A binder for this site on the SCP2 sterol-binding domain-containing protein from an Actinomycetes bacterium faces a mixed surface. Helices display tyrosine, methionine, leucine and alanine beside polar and charged residues. Covering the greasy groups is generally rewarding, but each polar group stripped of water needs a new partner.

Target sequence: MFVAESAREFFEELPGRIDPGRTRGTTASYRFDVDGAGSWRVELDNGDVRVSESESAAAADCVIQASEDTFMKIVRGEQNPATAYMLGKVKAKGDTGLALRLRDLFA

Starting antibody Fv: VH: EVKLVESGGGLVQPGGSLRLACATSGFTFSNSLMSWVRQPPGKALEWLGFIVIIDGEVTTEYSASVKGRFTISRDNSQSSLYLQMNTLRAEDSATYYCAREDGPIGPFLQYWGQGTLVTVSA VL: DIVMTQSPSSLAVSAGEKVTMNCKSSQSLLNSIFGLPFLAWYQQKPGQSPKLLIYWADRRYSGVPDRFTGSGSGTDFALTISSVQAEDLAVYYCKQATLKSTFGGGTKLEIK

Structure prediction before any mutation:
């Protein structure tokens, strides 16, 4: 179970927790804009995963935006992400088909 | 065990007002999406609206049939949901259910109360 | 608002028979981000509160028997009961689960 207490801790731990087998065949970039905490870039390169802090204006294939409270509830399993998106708590821009891949990555 | 219990139903005249309550237990009420649904006798279910907290602010939505006449509110300290019904009409006669419209599986009505009957009659 | 149309409005079958009931939405319920339609089925037995039966169009809720199968995507959805049992006597409702959600008119299932 993922037990991070902040968005920063979550992204620091993320490279070690993603199953490389789940990222095989995917080359994509994500930016996570977590209001109140910062922005992070997650780059997938056919099994390789790199996570770094990002400028909020930096380009990515898919941009996900949420408050830190909402983000942390989602990663803890306390908030369903589809419900959060429907309510406007989470926003997605760019190639939204890549957002579906996040479910597979974090499973 | 999740429990939702509606109360406050009864007989009321057209043009009158009534306040329904829904007492909840067995889940974290404060961050839940709560909804009201009604069913006139022998007729289909009708979703009325929801209440949820988004970014520290109370957010509500209502069906067109009740917007402006009904108000959904909550008291997190009492784990309770409310429906204030004003300017009641005969067509508002129904069994009123409270329900939780979120959870791990998505935005679906997983838990329902047993309902409380409202009859609007002269 | 999204209109949900169910058909037939009622039907009666013998125990053991297969039934299919339909639900059509006035616009697509598919969310491309999650790949799943915002559609659920609810069962309401006589004198009882409704219960969630199927979510995301084809996922069975906890405790729902295997004889219940949901299908469809986009605008056309179906609920199939493969071998109807006496306890399946109920009205079945589909509901779209977008921001201003709406129910269909229901399909009443009777057992001969």
């Amino acid at each position: 179970m993922f037990v991070a207490e902040s968005a920063r801790e979550f992204f620091e731990e993320l490279p070690g927790r993603i199953d490389p087998g789940r990222t095989r065949g995917t080359t994509a970039s994500y930016r996570f804009d977590v209001d109140g905490a910062g922005s992070w870039r997650v780059e997938l390169d056919n099994g390789d995963v790199r996570v770094s802090e990002s400028e909020s204006a930096a380009a990515a294939d898919c941009v996900i935006q949420a408050s830190e409270d909402t983000f942390m509830k989602i990663v803890r399993g306390e908030q369903n992400p589809a419900t959060a998106y429907m309510l406007g708590k989470v926003k997605a821009k760019g190639d939204t088909g890549l957002a579906l891949r996040l479910r597979d990555l974090f499973a | 065990e999740v429990k939702l219990v509606e109360s406050g139903g009864g007989l009321v005249q057209p043009g009158g007002s009534l306040r329904l309550a829904c007492a909840t237990s067995g889940f974290t009420f404060s961050n839940s999406l709560m909804s009201w649904v009604r069913q006139p006798p022998g007729k289909a279910l009708e979703w009325l609206g929801f209440i949820v907290i988004i970014d520290g602010e109370v957010t509500t939505e209502y069906s067109a049939s009740v917007k402006g006449r009904f108000t959904i509110s909550r008291d997190n300290s009492q784990s309770s949901l409310y429906l204030q019904m004003n300017t009641l009409r005969a067509e508002d006669s129904a069994t009123y259910y409270c329900a939780r419209e979120d959870g791990p599986i998505g935005p679906f009505l997983q838990y329902w109360g047993q309902g409380t009957l409202v009859t609007v009659s002269a | 608002d999204i209109v949900m149309t169910q058909s037939p409005s009622s039907l009666a079958v013998s125990a053991g028979e297969k039934v299919t009931m339909n639900c059509k939405s006035s616009q697509s319920l598919l969310n491309s981000i999650f790949g799943l339609p915002f559609l659920a089925w609810y069962q309401q037995k006589p004198g009882q509160s409704p219960k969630l039966l199927i979510y995301w169009a084809d996922r069975r809720y906890s405790g729902v028997p295997d004889r219940f199968t949901g299908s469809g995507s986009g605008t056309d959805f179906a609920l199939t009961i493969s071998s109807v049992q006496a306890e399946d006597l109920a009205v079945y409702y589909c509901k779209q689960a977008t921001l201003k959600s709406t129910f269909g008119g229901g399909t009443k299932l009777e057992i001969k």

All structures and outcomes here are computed predictions, untested by experiment. The prefixes H: and L: mark the binder's heavy and light chains, and unprefixed residues belong to the target. Numbering runs sequentially along each chain.

Initially, H:Phe50, H:Val52 and H:Ile54 gather around Leu87, while CDR-H3 meets Asn80, Thr83 and Met86. The light chain covers Pro81, Ala82, Tyr85 and Thr96. Each design modifies the incumbent, the best binder so far, and only improvements carry forward.

## Design 1: Methionine in CDR-L1

Problem: What happens to binding when the binder carries L:L36M?

Solution: Binding probably stays level. Neither leucine nor methionine keeps a steady hold on the target here, so the exchange plausibly matters little. H:Asp55 picks up a contact with Asp69, without evident benefit.

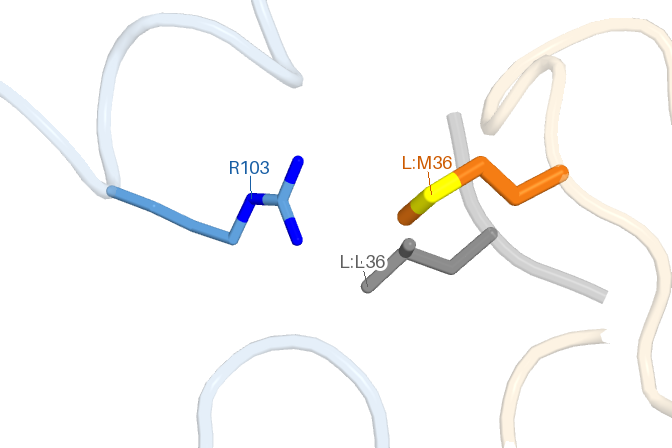
L:L36M with Arg103, showing the old side chain in gray, the new in orange and the target in blue. Only one of the repeated predictions is pictured each time, with dashes for its possible hydrogen bonds; some don't hold up in repeat predictions, and the text doesn't count them.

## Design 2: Glutamate and methionine

Problem: Does combining H:F50E with L:S32M favor or disfavor binding?

Solution: It is predicted to disfavor binding. In the incumbent, H:Phe50 of CDR-H2 rests against Leu87, and L:Ser32 of CDR-L1 grazes Thr96. The variant cannot be placed reliably on the target. Swapping an aromatic ring for a charge beside leucine is a plausible cause, but neither substitution is tested alone.

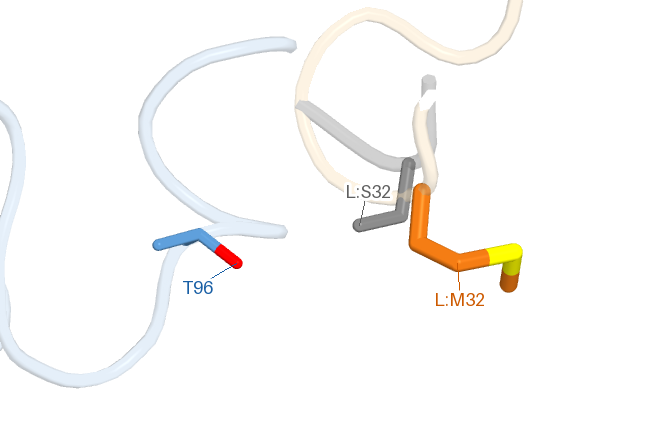
L:S32M with Thr96, the variant overlaid on the earlier pose.

## Design 3: Moving a branch

Problem: Would H:I54L be worth keeping for binding purposes?

Solution: Not especially; predicted binding barely changes. Isoleucine at this CDR-H2 position touches Leu87 and Lys89, whereas leucine, branching farther from the backbone, keeps only Lys89. Meanwhile L:Leu99 settles against Leu87, perhaps compensating, and H:Asp55 meets Asp69.

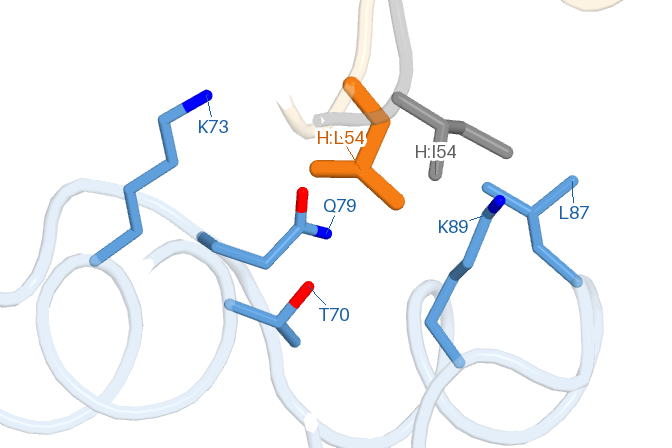
H:I54L with Gln79, Leu87 and Lys89, the old binder overlaid on the new pose.

## Design 4: Exchanging isoleucines

Problem: With H:I105D and L:I33L, would the complex be more or less stable?

Solution: About equally stable, by prediction. In CDR-H3, aspartate gives up isoleucine's faint touch on Asn80, and the backbone hydrogen bond between H:Pro104 and Asn80 disappears. In CDR-L1, leucine retains Tyr85 but trades Thr96 for Ala92 and Ala99. These nonpolar partners suit leucine and may offset the losses.

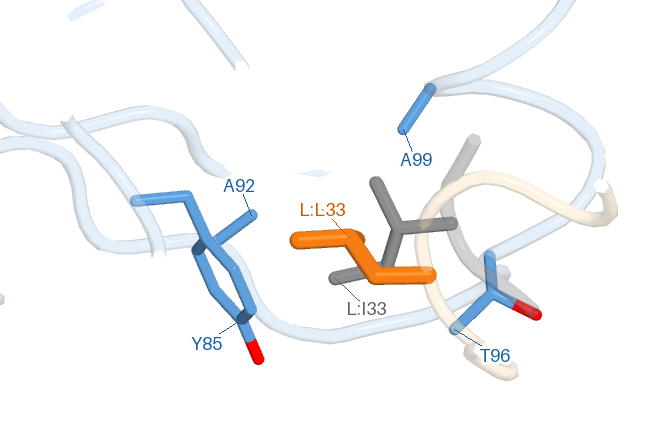
L:I33L with Tyr85, Ala92, Thr96 and Ala99.

## Design 5: A longer side chain in CDR-H2

Problem: The H:V52M variant and the incumbent bind about equally. True or false?

Solution: True, as modelled. Valine and methionine both lie against Leu87. The longer, more flexible side chain preserves the hydrophobic contact but finds no additional partner, which may explain the tie.

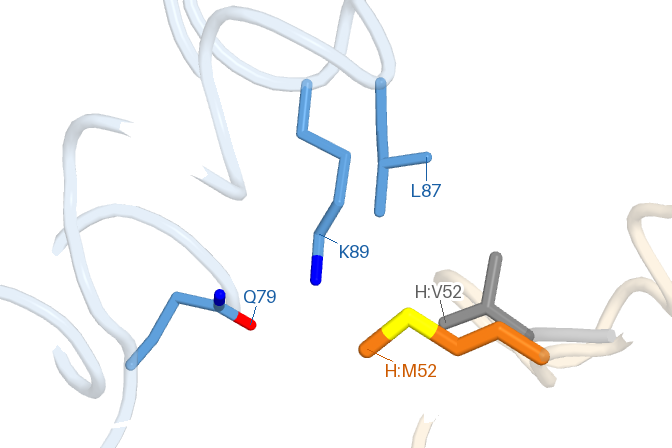
H:V52M with Gln79, Leu87 and Lys89.

## Design 6: Prolines in the light chain

Problem: How does binding respond to L:N31P together with L:L99P?

Solution: It probably stays level. L:Pro31 in CDR-L1 skims Tyr85 as asparagine does, while L:Pro99 in CDR-L3 keeps leucine's slight contact with Met86 but not with Leu87. Elsewhere, H:Pro107 gains Ala82, L:Ile33 gains Ala99 and L:Phe38 gains Tyr85, as H:Val52 leaves Leu87. The packing seems redistributed without net advantage.

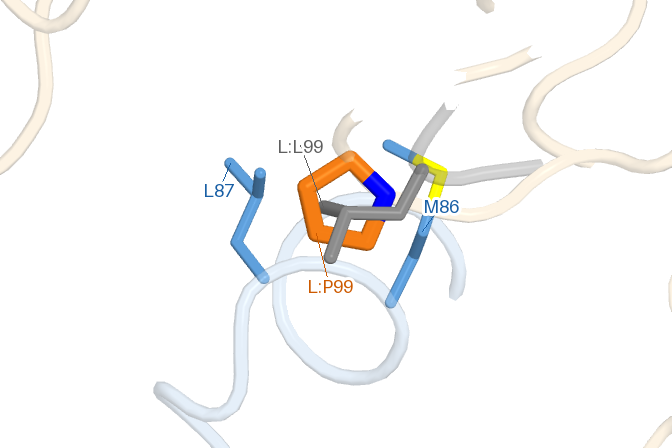
L:L99P with Met86 and Leu87.

## Design 7: A ring in CDR-L3

Problem: Does L:A97P favor or disfavor binding?

Solution: It is expected to do neither. Alanine and proline each merely brush Met86, although L:Leu99 now sits more snugly on Leu87. The loop apparently accommodates proline's restricted backbone without profiting from it.

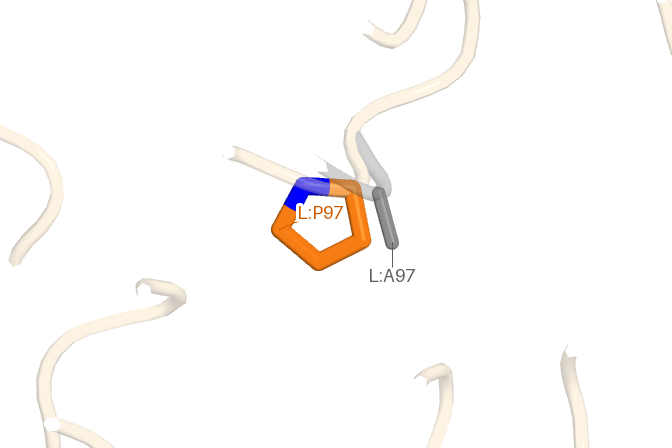
L:A97P, with no target residue close enough to draw.

## Design 8: Bulk in CDR-H3

Problem: If H:D102L and H:G103W were adopted, would they be worth keeping?

Solution: Not especially; computed binding hardly moves. The original aspartate and glycine only graze Thr83 and Asn80, respectively. Now H:Leu102 makes a backbone hydrogen bond with Asn80, and H:Trp103 spreads across Glu78, Gln79 and Asn80. H:Leu33 also gains Thr83, H:Phe50 gains Met86 and H:Ile54 gains Gln79.

Against this, H:Val52 loses Leu87 and H:Pro104 loses its bond to Asn80. Those losses, plus the cost of covering a polar loop with tryptophan, may cancel the gains.

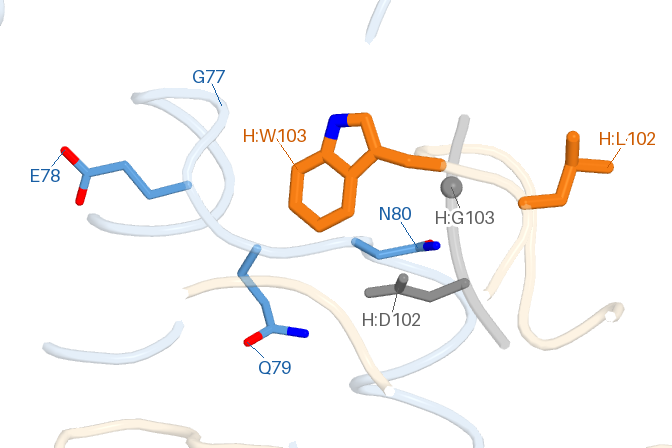
H:D102L and H:G103W with Gly77 through Asn80, the old binder overlaid on the new pose.

## Design 9: Both CDR3 loops

Problem: Would H:G106S with L:L99V make the complex more or less stable?

Solution: Less stable, according to the prediction. In the incumbent, H:Gly106 lightly touches Asn80 and Thr83, as L:Leu99 does Met86 and Leu87. The variant has no trustworthy bound arrangement, so contacts cannot explain the decline. Glycine may permit a loop shape that serine resists, though the valine could also be responsible.

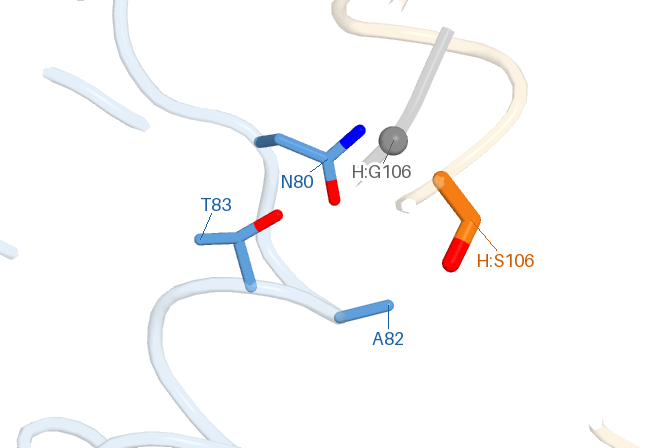
H:G106S with Asn80, Ala82 and Thr83.

## Design 10: A different aromatic ring

Problem: L:F34H binds about as well as the incumbent. True or false?

Solution: False; it is predicted to bind worse. L:Phe34 in CDR-L1 nestles against Pro81, Ala82 and Tyr85, and with histidine no convincing placement emerges. This largely nonpolar patch likely prefers phenylalanine to a smaller ring whose nitrogens need hydrogen-bond partners.

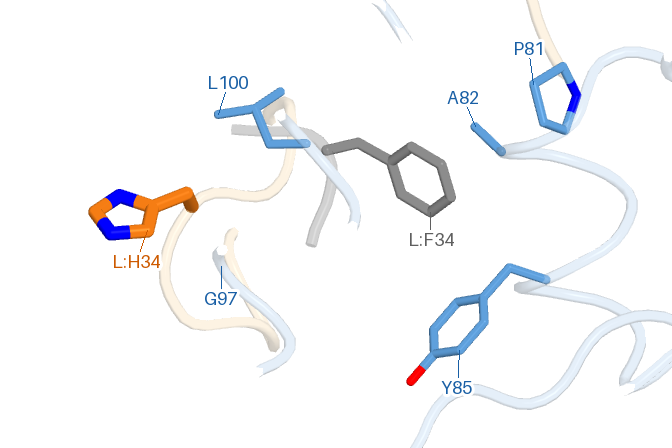
L:F34H with Pro81, Ala82 and Tyr85, the variant overlaid on the earlier pose.

## Design 11: An amide in CDR-L1

Problem: What happens to binding with L:S32N?

Solution: It probably holds steady. Serine scarcely reaches Thr96, whereas the longer asparagine leans on it and forms a backbone hydrogen bond. Such a bond may gain little when it simply replaces bonds to water.

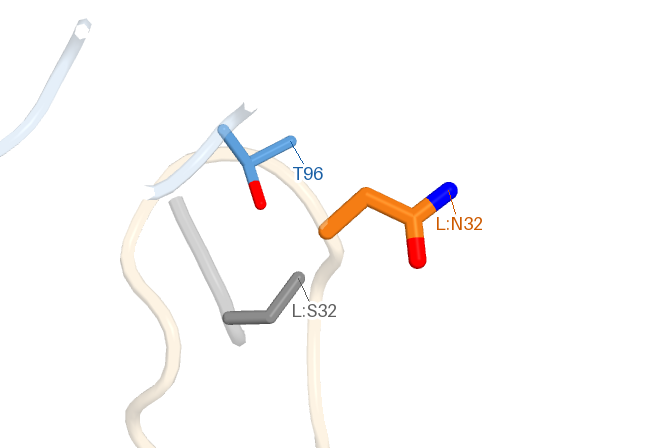
L:S32N with Thr96.

## Design 12: Glycine to proline

Problem: Does L:G35P help or hinder binding?

Solution: Neither, in the prediction, so the starting binder remains the incumbent. This CDR-L1 glycine just skirts Leu100, while proline's ring presses against both Thr96 and Leu100. The added packing brings no evident return, and the contacts do not reveal why.

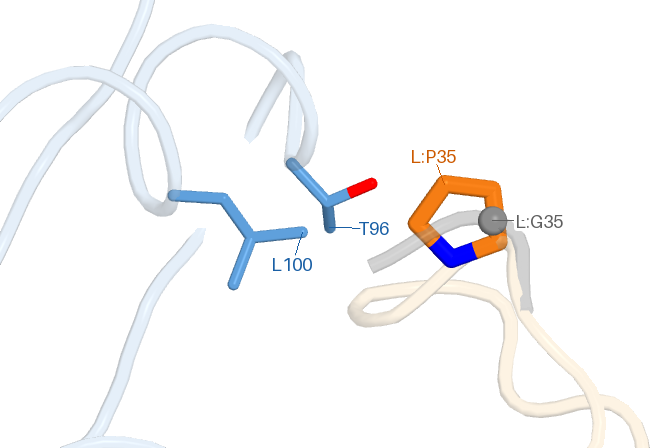
L:G35P with Thr96 and Leu100, the old binder overlaid on the new pose.

## Design 13: Aspartates in the heavy chain

Problem: Would H:T28D and H:Q110D be worth adopting together?

Solution: Yes, predicted binding improves, and this becomes the incumbent. Neither position, in CDR-H1 and CDR-H3 respectively, contacts the target consistently before or after. Elsewhere, H:Asp102 now lies against Thr83 and hydrogen-bonds to it, while H:Val52 releases Leu87. The added negative charges may act indirectly, through loop shape or longer-range electrostatics, and neither can be credited alone.

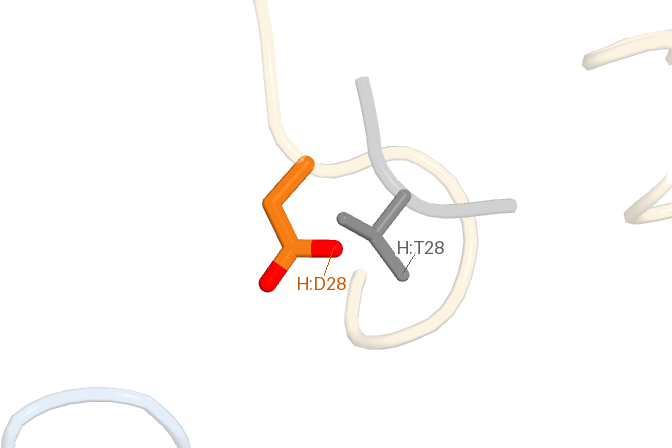
H:T28D, with no target residue near enough to show.

## Design 14: Threonine to serine

Problem: If H:T59S went into the binder, would the complex be more or less stable?

Solution: More stable, as computed, so the serine joins both aspartates in the incumbent. Threonine and serine at this CDR-H2 position both contact Leu87, and the new contact appears elsewhere, between H:Asn31 and Lys73. Removing a methyl group while keeping the hydroxyl may let the heavy chain settle differently.

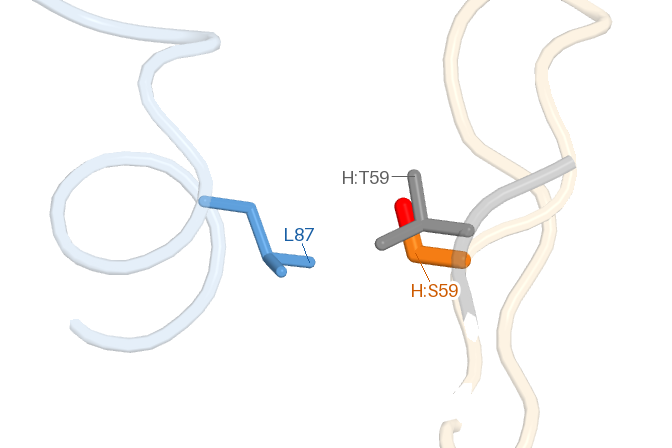
H:T59S with Leu87.

## Design 15: Isoleucine to valine

Problem: The H:I54V variant matches the incumbent in binding. True or false?

Solution: False; its modelled binding is worse. In the incumbent, H:Ile54 spans Gln79 and Lys89, but valine reaches only Lys89. H:Asn31 loses Lys73, H:Ser59 loses Leu87, and L:Arg59 comes near the similarly positive Arg103. Since leucine is tolerated here in the starting binder, side-chain reach may matter more than branching.

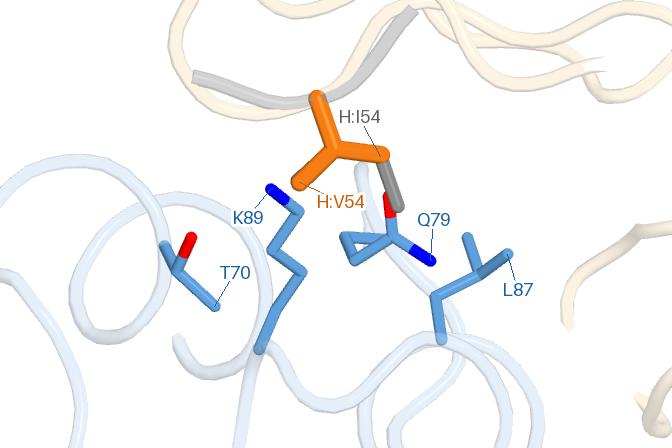
H:I54V with Thr70, Gln79, Leu87 and Lys89.

## Design 16: Neighbors in CDR-H3

Problem: What happens to binding when the binder carries H:G106K and H:P107L?

Solution: It probably deteriorates, and the incumbent stays. Lysine turns glycine's glancing contact with Asn80 into a backbone hydrogen bond. Leucine keeps proline's partners, Ala82 and Met86, and adds Thr83. H:Glu101 also gains hydrogen bonds to Asn80 and Thr83, and H:Pro104 meets Gly77. These gains do not explain the decline; replacing a glycine-proline pair may make the bound loop shape costlier to adopt.

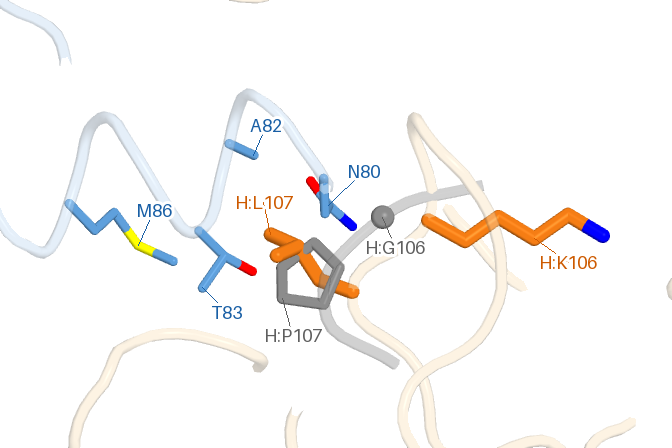
H:G106K and H:P107L with Asn80, Ala82, Thr83 and Met86.

## Design 17: Proline to arginine

Problem: Does H:P104R favor or disfavor binding?

Solution: It is predicted to favor binding and is kept. In the incumbent, this CDR-H3 proline only brushes Asn80, while arginine extends to Met1 and Gly77. H:Glu101 gains hydrogen bonds to Asn80 and Thr83, although H:Asp28 approaches the likewise negative Glu78. The same bonds appear in Design 16, so they do not guarantee improvement. Arginine's reach and freer backbone may both contribute.

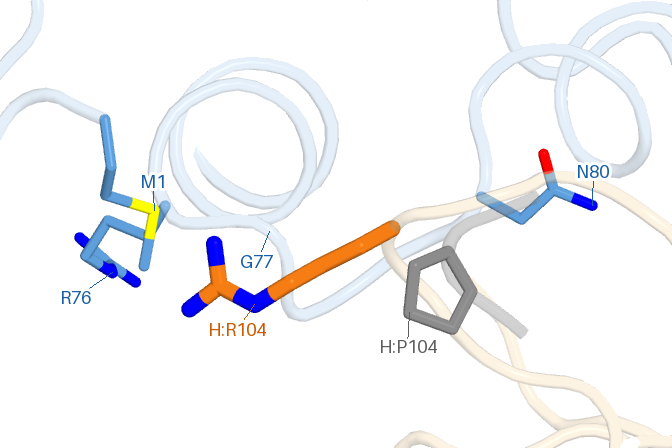
H:P104R with Met1, Arg76, Gly77 and Asn80.

## What this target wants

The best binder overall is Design 17, carrying H:T28D, H:T59S, H:P104R and H:Q110D with an unchanged light chain. It is predicted to bind far better than the starting Fv, with moderate confidence in the modelled interface.

Final sequence: VH: EVKLVESGGGLVQPGGSLRLACATSGFDFSNSLMSWVRQPPGKALEWLGFIVIIDGEVSTEYSASVKGRFTISRDNSQSSLYLQMNTLRAEDSATYYCAREDGRIGPFLDYWGQGTLVTVSA VL: DIVMTQSPSSLAVSAGEKVTMNCKSSQSLLNSIFGLPFLAWYQQKPGQSPKLLIYWADRRYSGVPDRFTGSGSGTDFALTISSVQAEDLAVYYCKQATLKSTFGGGTKLEIK

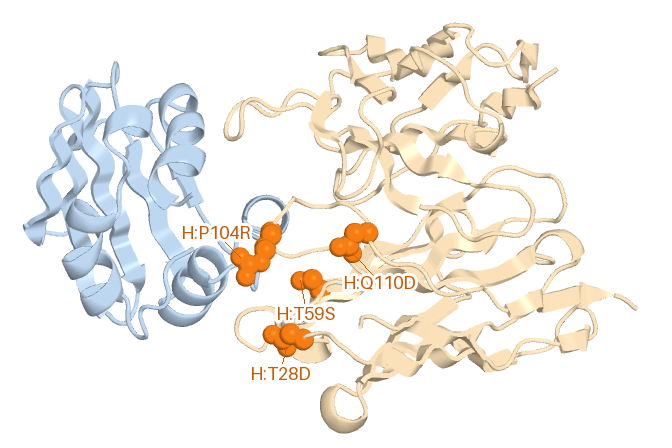
The final complex, with the target pale blue, the binder pale orange and side chains that differ from the start as orange spheres.

The predictions favor hydrophobic cover for the helical surface from Pro81 to Leu87. L:Phe34 has the clearest support, and L:Ile33, L:Phe38, L:Trp56, L:Leu99 and H:Pro107 complete that cover. In CDR-H2, they favor the small H:Ser59 beside Leu87 and a side chain with the reach of H:Ile54 across Gln79 and Lys89.

Around this patch, the modelled interface relies on polar partners. H:Glu101 hydrogen-bonds to Asn80 and Thr83, H:Gly103 pairs backbones with Asn80, H:Asn31 bonds to Lys73, and H:Asp55 bonds to Ser67 and Thr70. H:Glu57 forms a salt bridge with Lys89. The predictions also favor the long H:Arg104 by Met1 and Gly77, and H:Asp28 with H:Asp110 as a pair. Possible repulsions remain between H:Asp28 and Glu78, H:Asp55 and Asp69, and L:Arg59 and Arg103.

The predictions argue against histidine in place of L:Phe34 and against shortening H:Ile54. They also suggest caution in charging H:Phe50 or replacing H:Gly106, though that evidence comes only from paired substitutions. Extra contacts alone are a poor guide, since several designs add them with no gain in predicted binding.